Interviewer: The target is a bacterial CGGC domain-containing protein, with this sequence: MVKVGIIRCQQTEDTCPGTSCFVARDHGAAHFQPLGETSVVGFVSCGGCSGRRAVQRAQLLARKGAEVIMLSTCMVRGSYGGTMTCPYIGPMREAIERVTGLPIVNGTH

The starting nanobody is: QVQLVESGGGLVQAGGSLRLSCAASGFTSNPKLMYWYRQAPGKEREWVAAIRTTIDHTEYADSVKGRFTISRDNAKNTVYLQMNSLKPEDTAVYYCYVSGYYDYWGQGTQVTVSA

Here is the predicted structure of the unmutated complex.
Amino acid sequence: MVKVGIIRCQQTEDTCPGTSCFVARDHGAAHFQPLGETSVVGFVSCGGCSGRRAVQRAQLLARKGAEVIMLSTCMVRGSYGGTMTCPYIGPMREAIERVTGLPIVNGTH
Amino acid sequence: QVQLVESGGGLVQAGGSLRLSCAASGFTSNPKLMYWYRQAPGKEREWVAAIRTTIDHTEYADSVKGRFTISRDNAKNTVYLQMNSLKPEDTAVYYCYVSGYYDYWGQGTQVTVSA
């Protein structure tokens, strides 16, 4: 069973509570499929643009036992079908991987 | 510059075997999670196999379990897909994929399985 930490986009919190992420996890679908059985150890927002807090939150997820960090589809491809992608996603991913040593998955659903 | 280069595709009869290779280069740090996908004509790209390169954890799509084996050579930054007991349904372009700064895709290698 793979322990997963999920980081979602803060800017979509008022309109998306993460339902599609958990539906995908529950069915082993989309970006969860290659991971096999999973357990979500935490679901947090990025904490704001530029992504400094997201790196800190990824470290916390790792301390809580996450083996993989998943960046939600809203961060990677944008909200509402891809209309606004996170401009900091690249540097954020690189920093998270460097500080946690964990593999990063680009998307949830 | 990041590159993923697939090789090893070809034409094979049903029941046969092929071994695909994906060589990764240009990454700032070696990929920790590498994937194979495939796309048959007229169909959406589908996931086939994945490997966590640091701990040898592998996962397979149900349609290929028991027939395909993903493996790695970290010294060469290369991932392999051993495909045994091939079926005509396995005919597709096979792609290597890495999640990193971008979604990195290889150019693909054609596998054709004749009845």
């Amino acid at each position: 069973m793979v322990k997963v930490g999920i980081i979602r986009c803060q800017q979509t919190e008022d309109t998306c509570p993460g339902t599609s992420c958990f539906v995908a996890r529950d069915h082993g679908a989309a970006h969860f499929q290659p991971l096999g059985e999973t357990s979500v150890v935490g679901f947090v927002s990025c904490g704001g643009c530029s992504g400094r807090r997201a790196v800190q939150r990824a470290q916390l997820l790792a301390r809580k036992g996450a083996e993989v960090i998943m960046l939600s589809t809203c961060m990677v491809r944008g909200s509402y079908g891809g209309t606004m992608t996170c401009p900091y996603i690249g540097p954020m991913r690189e920093a998270i991987e460097r500080v946690t040593g964990l593999p990063i998955v680009n998307g949830t659903h | 510059q990041v590159q993923l280069v697939e090789s090893g595709g070809g034409l094979v009869q049903a029941g046969g075997s092929l071994r695909l290779s994906c060589a990764a280069s240009g990454f700032t740090s070696n990929p920790k999670l590498m994937y194979w996908y495939r796309q048959a004509p007229g169909k959406e790209r589908e996931w086939v196999a994945a490997i966590r390169t640091t701990i040898d954890h592998t996962e397979y799509a149900d349609s290929v379990k028991g027939r395909f084996t993903i493996s790695r050579d970290n010294a060469k930054n290369t991932v392999y897909l051993q495909m045994n007991s091939l079926k005509p349904e396995d005919t597709a372009v096979y792609y290597c994929y890495v999640s990193g700064y971008y979604d990195y895709w290889g150019q693909g290698t054609q596998v054709t399985v004749s009845a």

Designer: Every structure and outcome here is a computed prediction, with no assay behind it.

Interviewer: Numbering sequentially along each chain, we begin with Ser29Phe/Asn30Ser in the binder's CDR1. Ser29 grazes target Glu97, and Asn30 has no lasting contact. Does this strengthen the binder's hold?

Designer: Yes, predicted binding strengthens, and this becomes the parent, the design that further edits build on. Neither new residue touches the target steadily, and binder Ser99 loses a hydrogen bond to the backbone of target Asn106, so the contacts don't explain the gain.

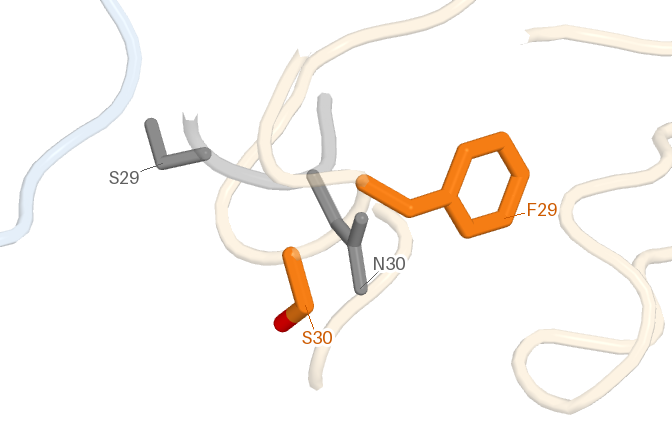
Ser29Phe/Asn30Ser, with old side chains gray and new ones orange; target residues, blue in close-ups, are too distant to appear here. Dashes in these pictures mark polar contacts in a single prediction; some don't hold up in repeat predictions, and the text doesn't count them.

Interviewer: Tyr35 in CDR1 rests on target Pro34, and Arg52 in CDR2 forms a salt bridge with target Glu67. Could Tyr35Asp/Arg52Lys cost the binder some grip?

Designer: Yes, the predicted grip loosens greatly, and no reliable pose emerges. Lysine keeps the positive charge, whereas aspartate puts a charge against a nonpolar proline. That makes Tyr35Asp the likelier culprit, though the edits aren't separated.

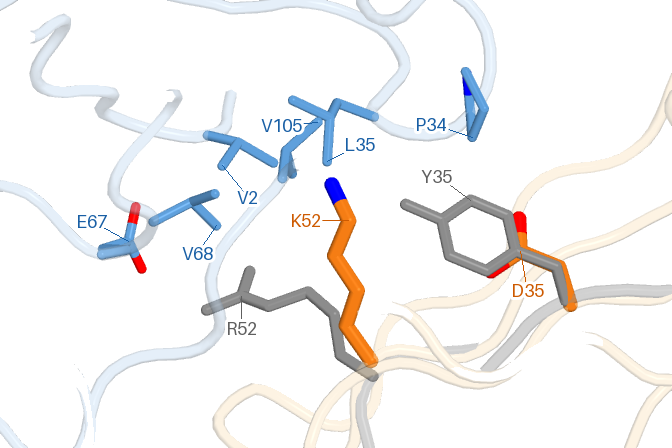
Tyr35Asp/Arg52Lys laid onto the parent's pose, near target Pro34 and Glu67.

Interviewer: Ser99 in CDR3 hydrogen-bonds to target Asn106 and the backbone of target Ile104. How would Ser99Asp change engagement?

Designer: It weakens predicted engagement sharply, leaving no trustworthy pose. In this parent, a charged side chain may be unable to replace serine's hydroxyl, which can donate hydrogen bonds as well as accept them.

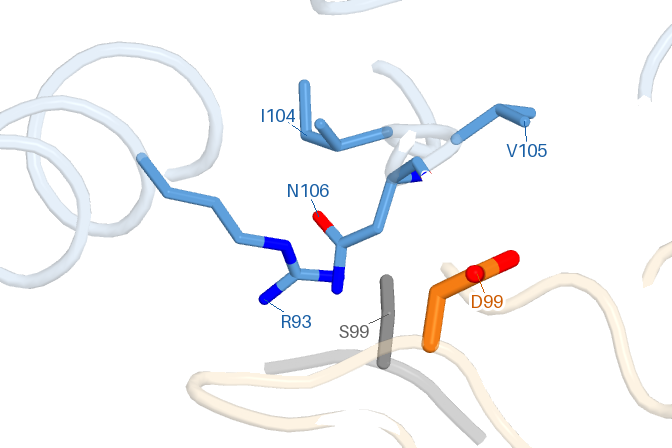
Ser99Asp with target Arg93, Ile104, Val105 and Asn106.

Interviewer: Next is Arg52Ile/His57Lys/Ser99Asp. Arg52 and Ser99 have the contacts just described, and His57 in CDR2 brushes target Val2 and Leu35. Does this compromise recognition?

Designer: No, predicted recognition improves greatly, making this the new parent. Ile52 and Lys57 both pack against target Val2, while binder Thr54 and Ile55 reach target Pro103 and Glu67, respectively. Asp99 lies against target Val105 and Asn106, with hydrogen bonds involving the backbone at target Arg93 and Asn106.

Ser99Asp fails alone, so its effect depends on the CDR2 edits. Perhaps trading the salt bridge for nonpolar packing seats the binder in a way that accommodates aspartate.

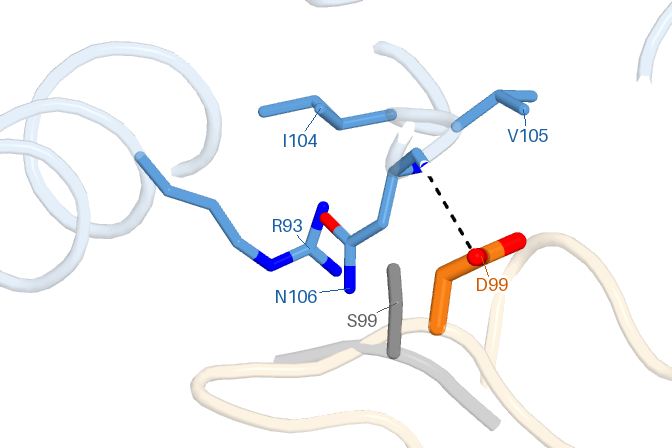
Ser99Asp, one edit of this round, with target Arg93, Ile104, Val105 and Asn106.

Interviewer: Tyr35 still sits on target Pro34. Does Tyr35Trp make this a weaker binder?

Designer: Yes, it is predicted to be far weaker, with no dependable pose. Aromatic rings generally stack well on proline, but tryptophan's double ring may be too bulky here.

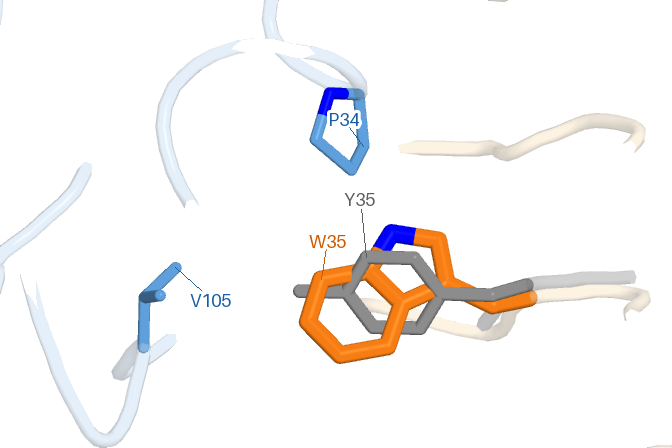
Tyr35Trp with target Pro34 and Val105.

Interviewer: Consider Tyr35Ile/Tyr97Asn/Gly100Tyr. Tyr35 covers target Pro34. In CDR3, Tyr97 skims target Asn106, and Gly100 hydrogen-bonds through its backbone to target Arg93 and Asn106. Does this strengthen the hold?

Designer: No, predicted binding gets much weaker. Ile35 still meets Pro34, but Asn97 has no steady partner, and Tyr100 leans on target Glu94 without glycine's hydrogen bonds. Binder Asp99 loses its bond to Arg93 and ends up near the like charge of target Glu97. CDR3 seems displaced, though no single edit can be blamed.

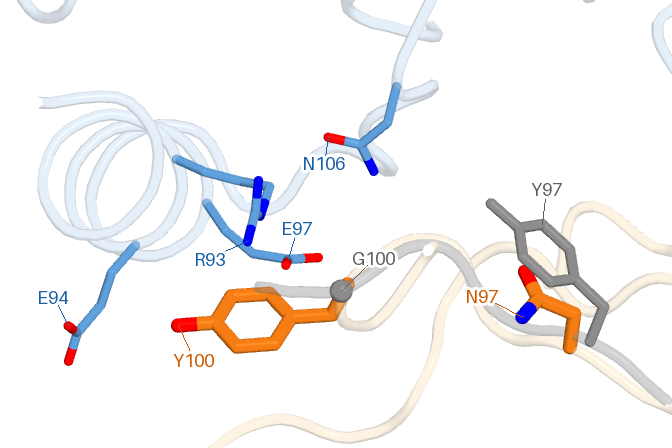
Tyr97Asn and Gly100Tyr with target Arg93, Glu94, Glu97 and Asn106.

Interviewer: Tyr97 and Gly100 are back as they were, and Asp103 in CDR3 has a salt bridge to target Arg77 and a hydrogen bond to target Asn106. Could Tyr97Arg/Gly100Asn/Asp103Glu cost some grip?

Designer: Yes, the modelled grip loosens. Arg97 only brushes target His31, Asn100 keeps just the backbone bond to Arg93, and Glu103 holds neither of aspartate's partners. Glutamate has the same charge, so its extra length may spoil the geometry, although the other edits could contribute.

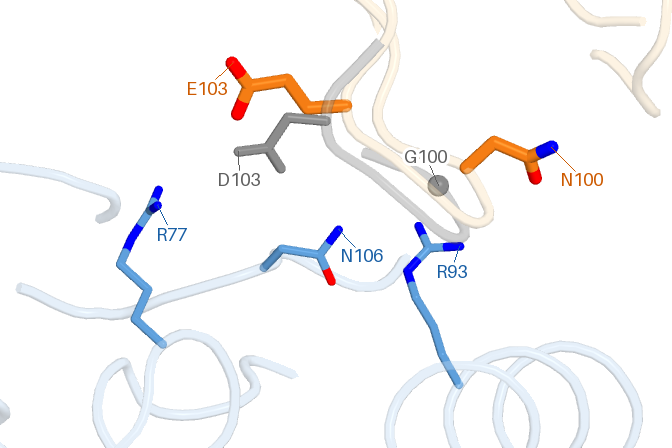
Gly100Asn and Asp103Glu with target Arg77, Arg93 and Asn106.

Interviewer: Tyr102 in CDR3 makes only glancing contact with target Asn106. How would Tyr102Asp change engagement?

Designer: It weakens computed engagement. Asp102 finds no steady partner, and binder Lys32 shifts from target Gly101 and Pro103 toward target Glu97. Another negative charge in a loop already carrying Asp99 and Asp103 may be unfavorable.

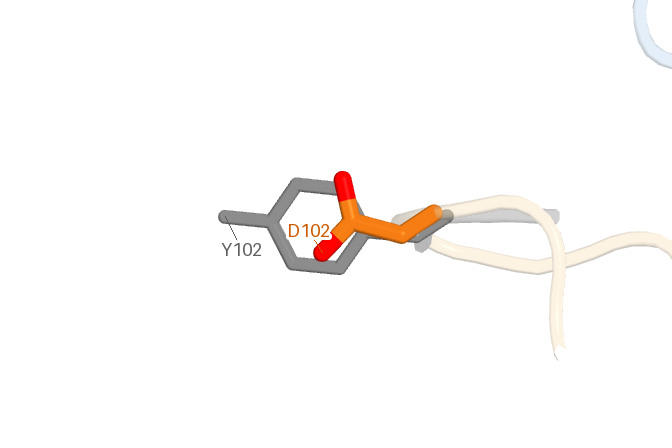
Tyr102Asp, with no target residue near enough to draw.

Interviewer: Back to the tyrosine on target Pro34. Does Tyr35Met compromise recognition?

Designer: Yes, predicted recognition suffers badly. Met35 still packs against Pro34, though binder Thr54 loses target Pro103. Taken with the tryptophan result, this suggests that the site needs tyrosine's particular shape, and that hydrophobic contact alone is insufficient.

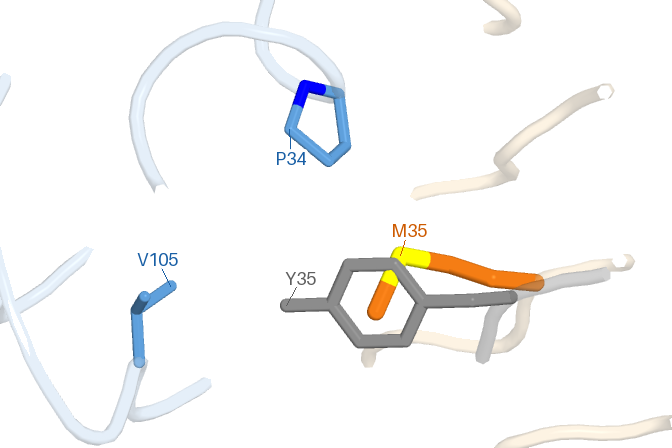
Tyr35Met with target Pro34 and Val105.

Interviewer: Does Tyr102Arg, replacing that light touch on target Asn106, make a weaker binder?

Designer: No, predicted binding is about unchanged, and the parent stays. Arg102 grazes Asn106 much as tyrosine does. The ring therefore seems dispensable, and aspartate's trouble may lie in its negative charge or short reach.

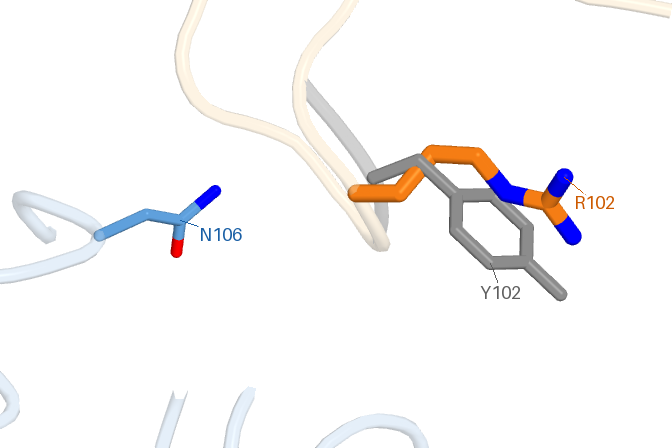
Tyr102Arg with target Asn106.

Interviewer: Ile52 and Lys57 both press on target Val2, while Tyr102 is at the fringe of target Asn106. Does Ile52Val/Lys57Gln/Tyr102Leu strengthen the hold?

Designer: No, predicted binding falls steeply, and the pose becomes uncertain. Since position 102 tolerates arginine, I suspect the shorter CDR2 side chains cover Val2 less well, but leucine isn't cleared.

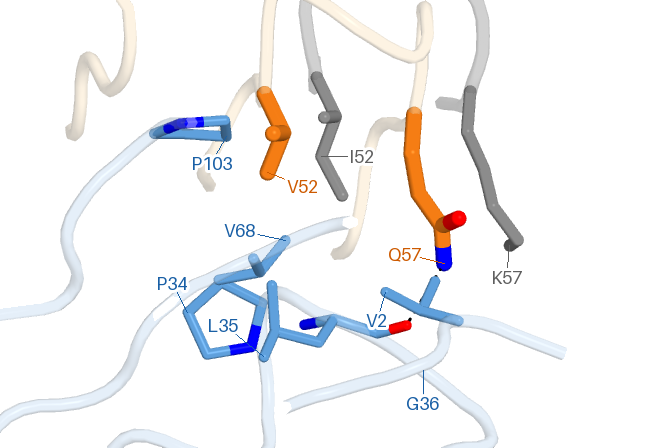
Ile52Val and Lys57Gln with target Val2, Leu35, Val68 and their neighbors.

Interviewer: Gly100 has its backbone bonds to target Arg93 and Asn106, and Tyr101 lies across target Gly90, Pro91 and Glu94. Could Gly100Glu/Tyr101His cost some grip?

Designer: Yes, the expected grip is far looser. Glu100 loses those bonds and sits near target Glu97, while His101 only skims Arg93. Charge repulsion and reduced packing on the target's helix could both contribute.

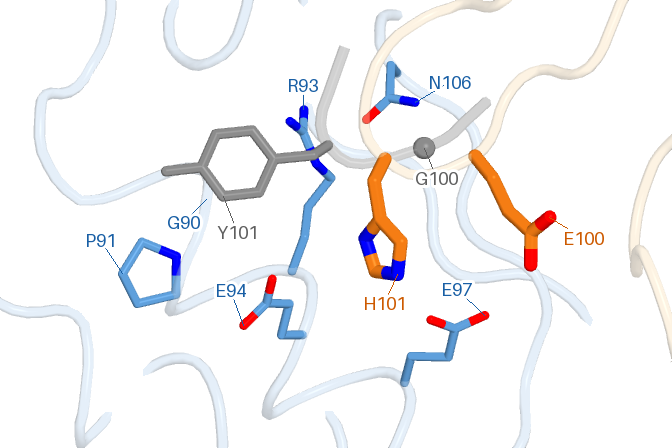
Gly100Glu/Tyr101His with target Gly90, Pro91, Arg93, Glu94, Glu97 and Asn106.

Interviewer: Thr54 in CDR2 touches target Pro103, and Tyr101 covers that same helix patch. How would Thr54Ser/Tyr101Ser change engagement?

Designer: It weakens predicted engagement greatly. Ser54 keeps the Pro103 contact, but Ser101 meets only target Arg93. Binder Asp99 and Asp103 also lose hydrogen bonds to target Arg93 and Asn106, respectively. Losing the broad ring probably unsettles CDR3, though that edit isn't isolated.

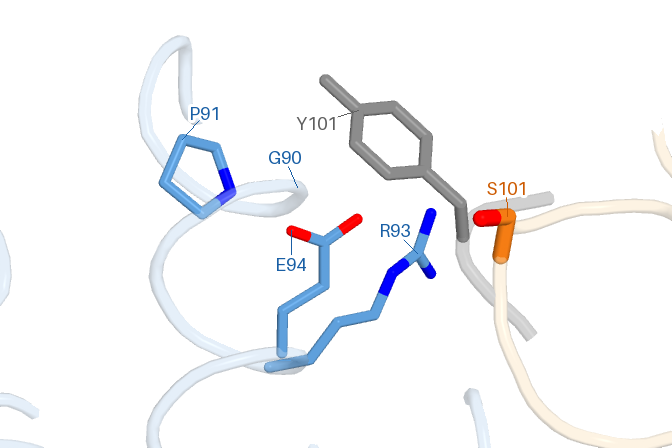
Tyr101Ser with target Gly90, Pro91, Arg93 and Glu94.

Interviewer: Now Ile52Glu/Asp99Trp/Tyr101Gln. Ile52 contacts target Val2, Asp99 fits among target Arg93, Val105 and Asn106, and Tyr101 rests on the helix. Does this compromise recognition?

Designer: Yes, severely in the prediction, which gives no credible pose. A charge beside valine, a bulky ring in a snug site and the loss of tyrosine's flat face could each be responsible.

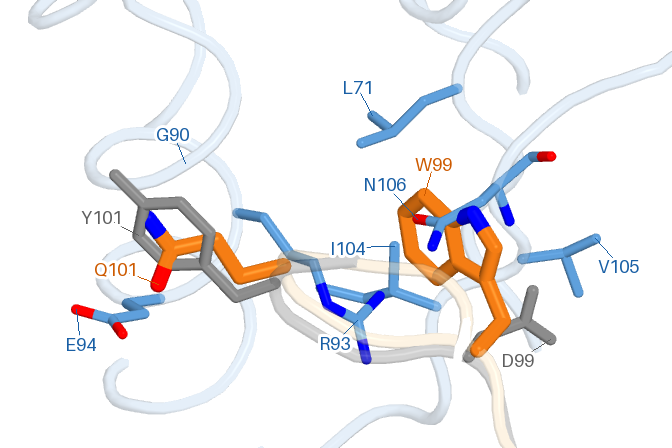
Asp99Trp and Tyr101Gln laid onto the parent's pose, near target Gly90, Arg93, Val105 and Asn106.

Interviewer: Tyr97 has just its marginal contact with target Asn106. Does Tyr97Ser make a weaker binder?

Designer: Yes, it is modelled as weaker. Ser97 makes no lasting contact. Binder Asp99 and Asp103 again lose their bonds to target Arg93 and Asn106, and binder Tyr101 leaves target Gly90. Tyr97 may brace CDR3 despite hardly touching the target itself.

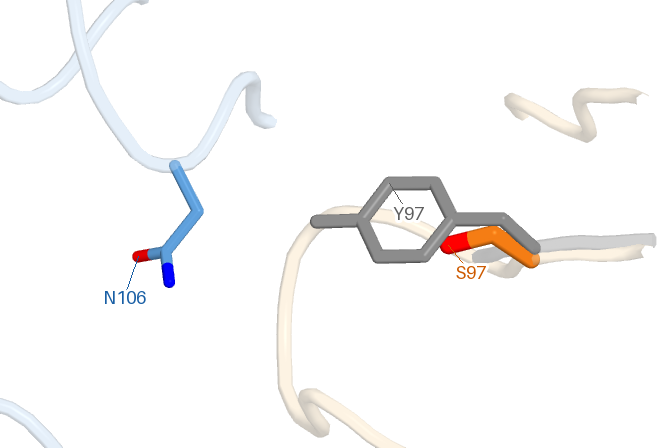
Tyr97Ser with target Asn106.

Interviewer: Thr53 in CDR2 has no regular contact with the target. Does Thr53Ser strengthen the hold?

Designer: Yes, predicted binding strengthens, and this becomes the parent. Ser53 makes no steady contact either, but binder Phe29 now packs on target Glu97 and binder Ile55 on target Val2, while binder Thr54 leaves target Pro103. Removing a methyl group may let the loops settle differently.

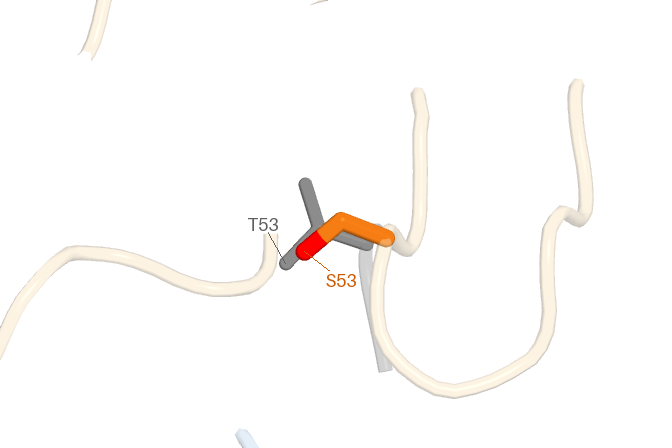
Thr53Ser, with no target residue within drawing range.

Interviewer: Ile55 in CDR2 lies against target Val2 and Glu67, and Gly100 keeps its backbone bonds to target Arg93 and Asn106. Could Ile55Tyr/Gly100Asp cost some grip?

Designer: Yes, the predicted grip is much looser, with no convincing pose. Tyrosine may crowd the Val2 patch, and aspartate may be repelled by target Glu97. Every replacement of Gly100 fares worse, although always alongside other edits.

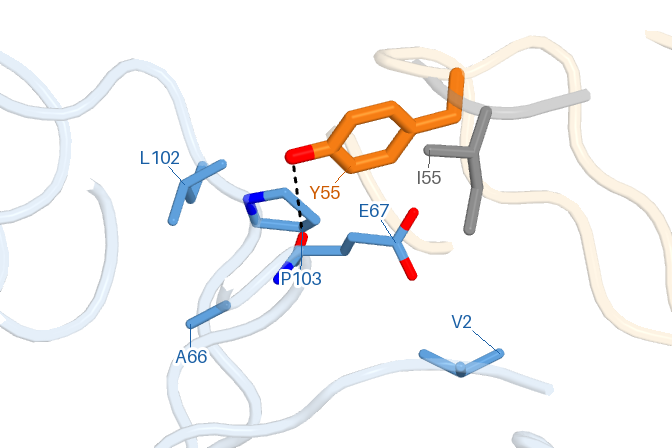
Ile55Tyr with target Val2, Ala66, Glu67, Leu102 and Pro103.

Interviewer: Which design comes out best?

Designer: The one carrying Ser29Phe/Asn30Ser/Arg52Ile/Thr53Ser/His57Lys/Ser99Asp. It has a confidently modelled interface and is predicted to bind far better than the start.

Its sequence is: QVQLVESGGGLVQAGGSLRLSCAASGFTFSPKLMYWYRQAPGKEREWVAAIISTIDKTEYADSVKGRFTISRDNAKNTVYLQMNSLKPEDTAVYYCYVDGYYDYWGQGTQVTVSA

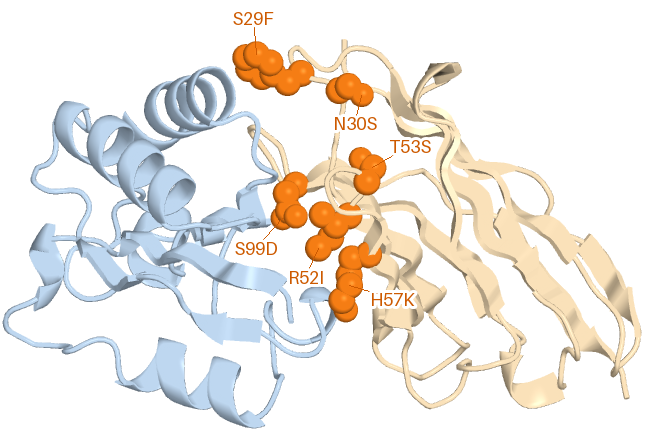
The final complex, with the target pale blue, the binder pale orange and side chains that differ from the start as orange spheres.

Interviewer: What does this target want from a binder?

Designer: The predictions favor tyrosine at binder position 35 against target Pro34, which binder Trp47, Ala50 and Glu59 also surround. They favor aliphatic packing on target Val2, supplied by Ile52, Ile55 and the long stem of Lys57, with a small serine at 53. In CDR1, Phe29 rests on target Glu97 and Arg98, while Lys32 and Leu33 cover target Pro103.

In CDR3, they favor Asp99 and Gly100 for backbone hydrogen bonds at target Arg93 and Asn106, Tyr101's ring over target Gly90, Asp103's short acidic side chain for target Arg77 and Asn106, and Tyr97 as a likely brace.

They argue against replacing Tyr35, shrinking Tyr97, putting aspartate at 102, or introducing Asp99 without the accompanying CDR2 edits. Less certainly, because the evidence comes from combined edits, they discourage any side chain at 100, a smaller one at 101, and shorter or charged replacements for Ile52.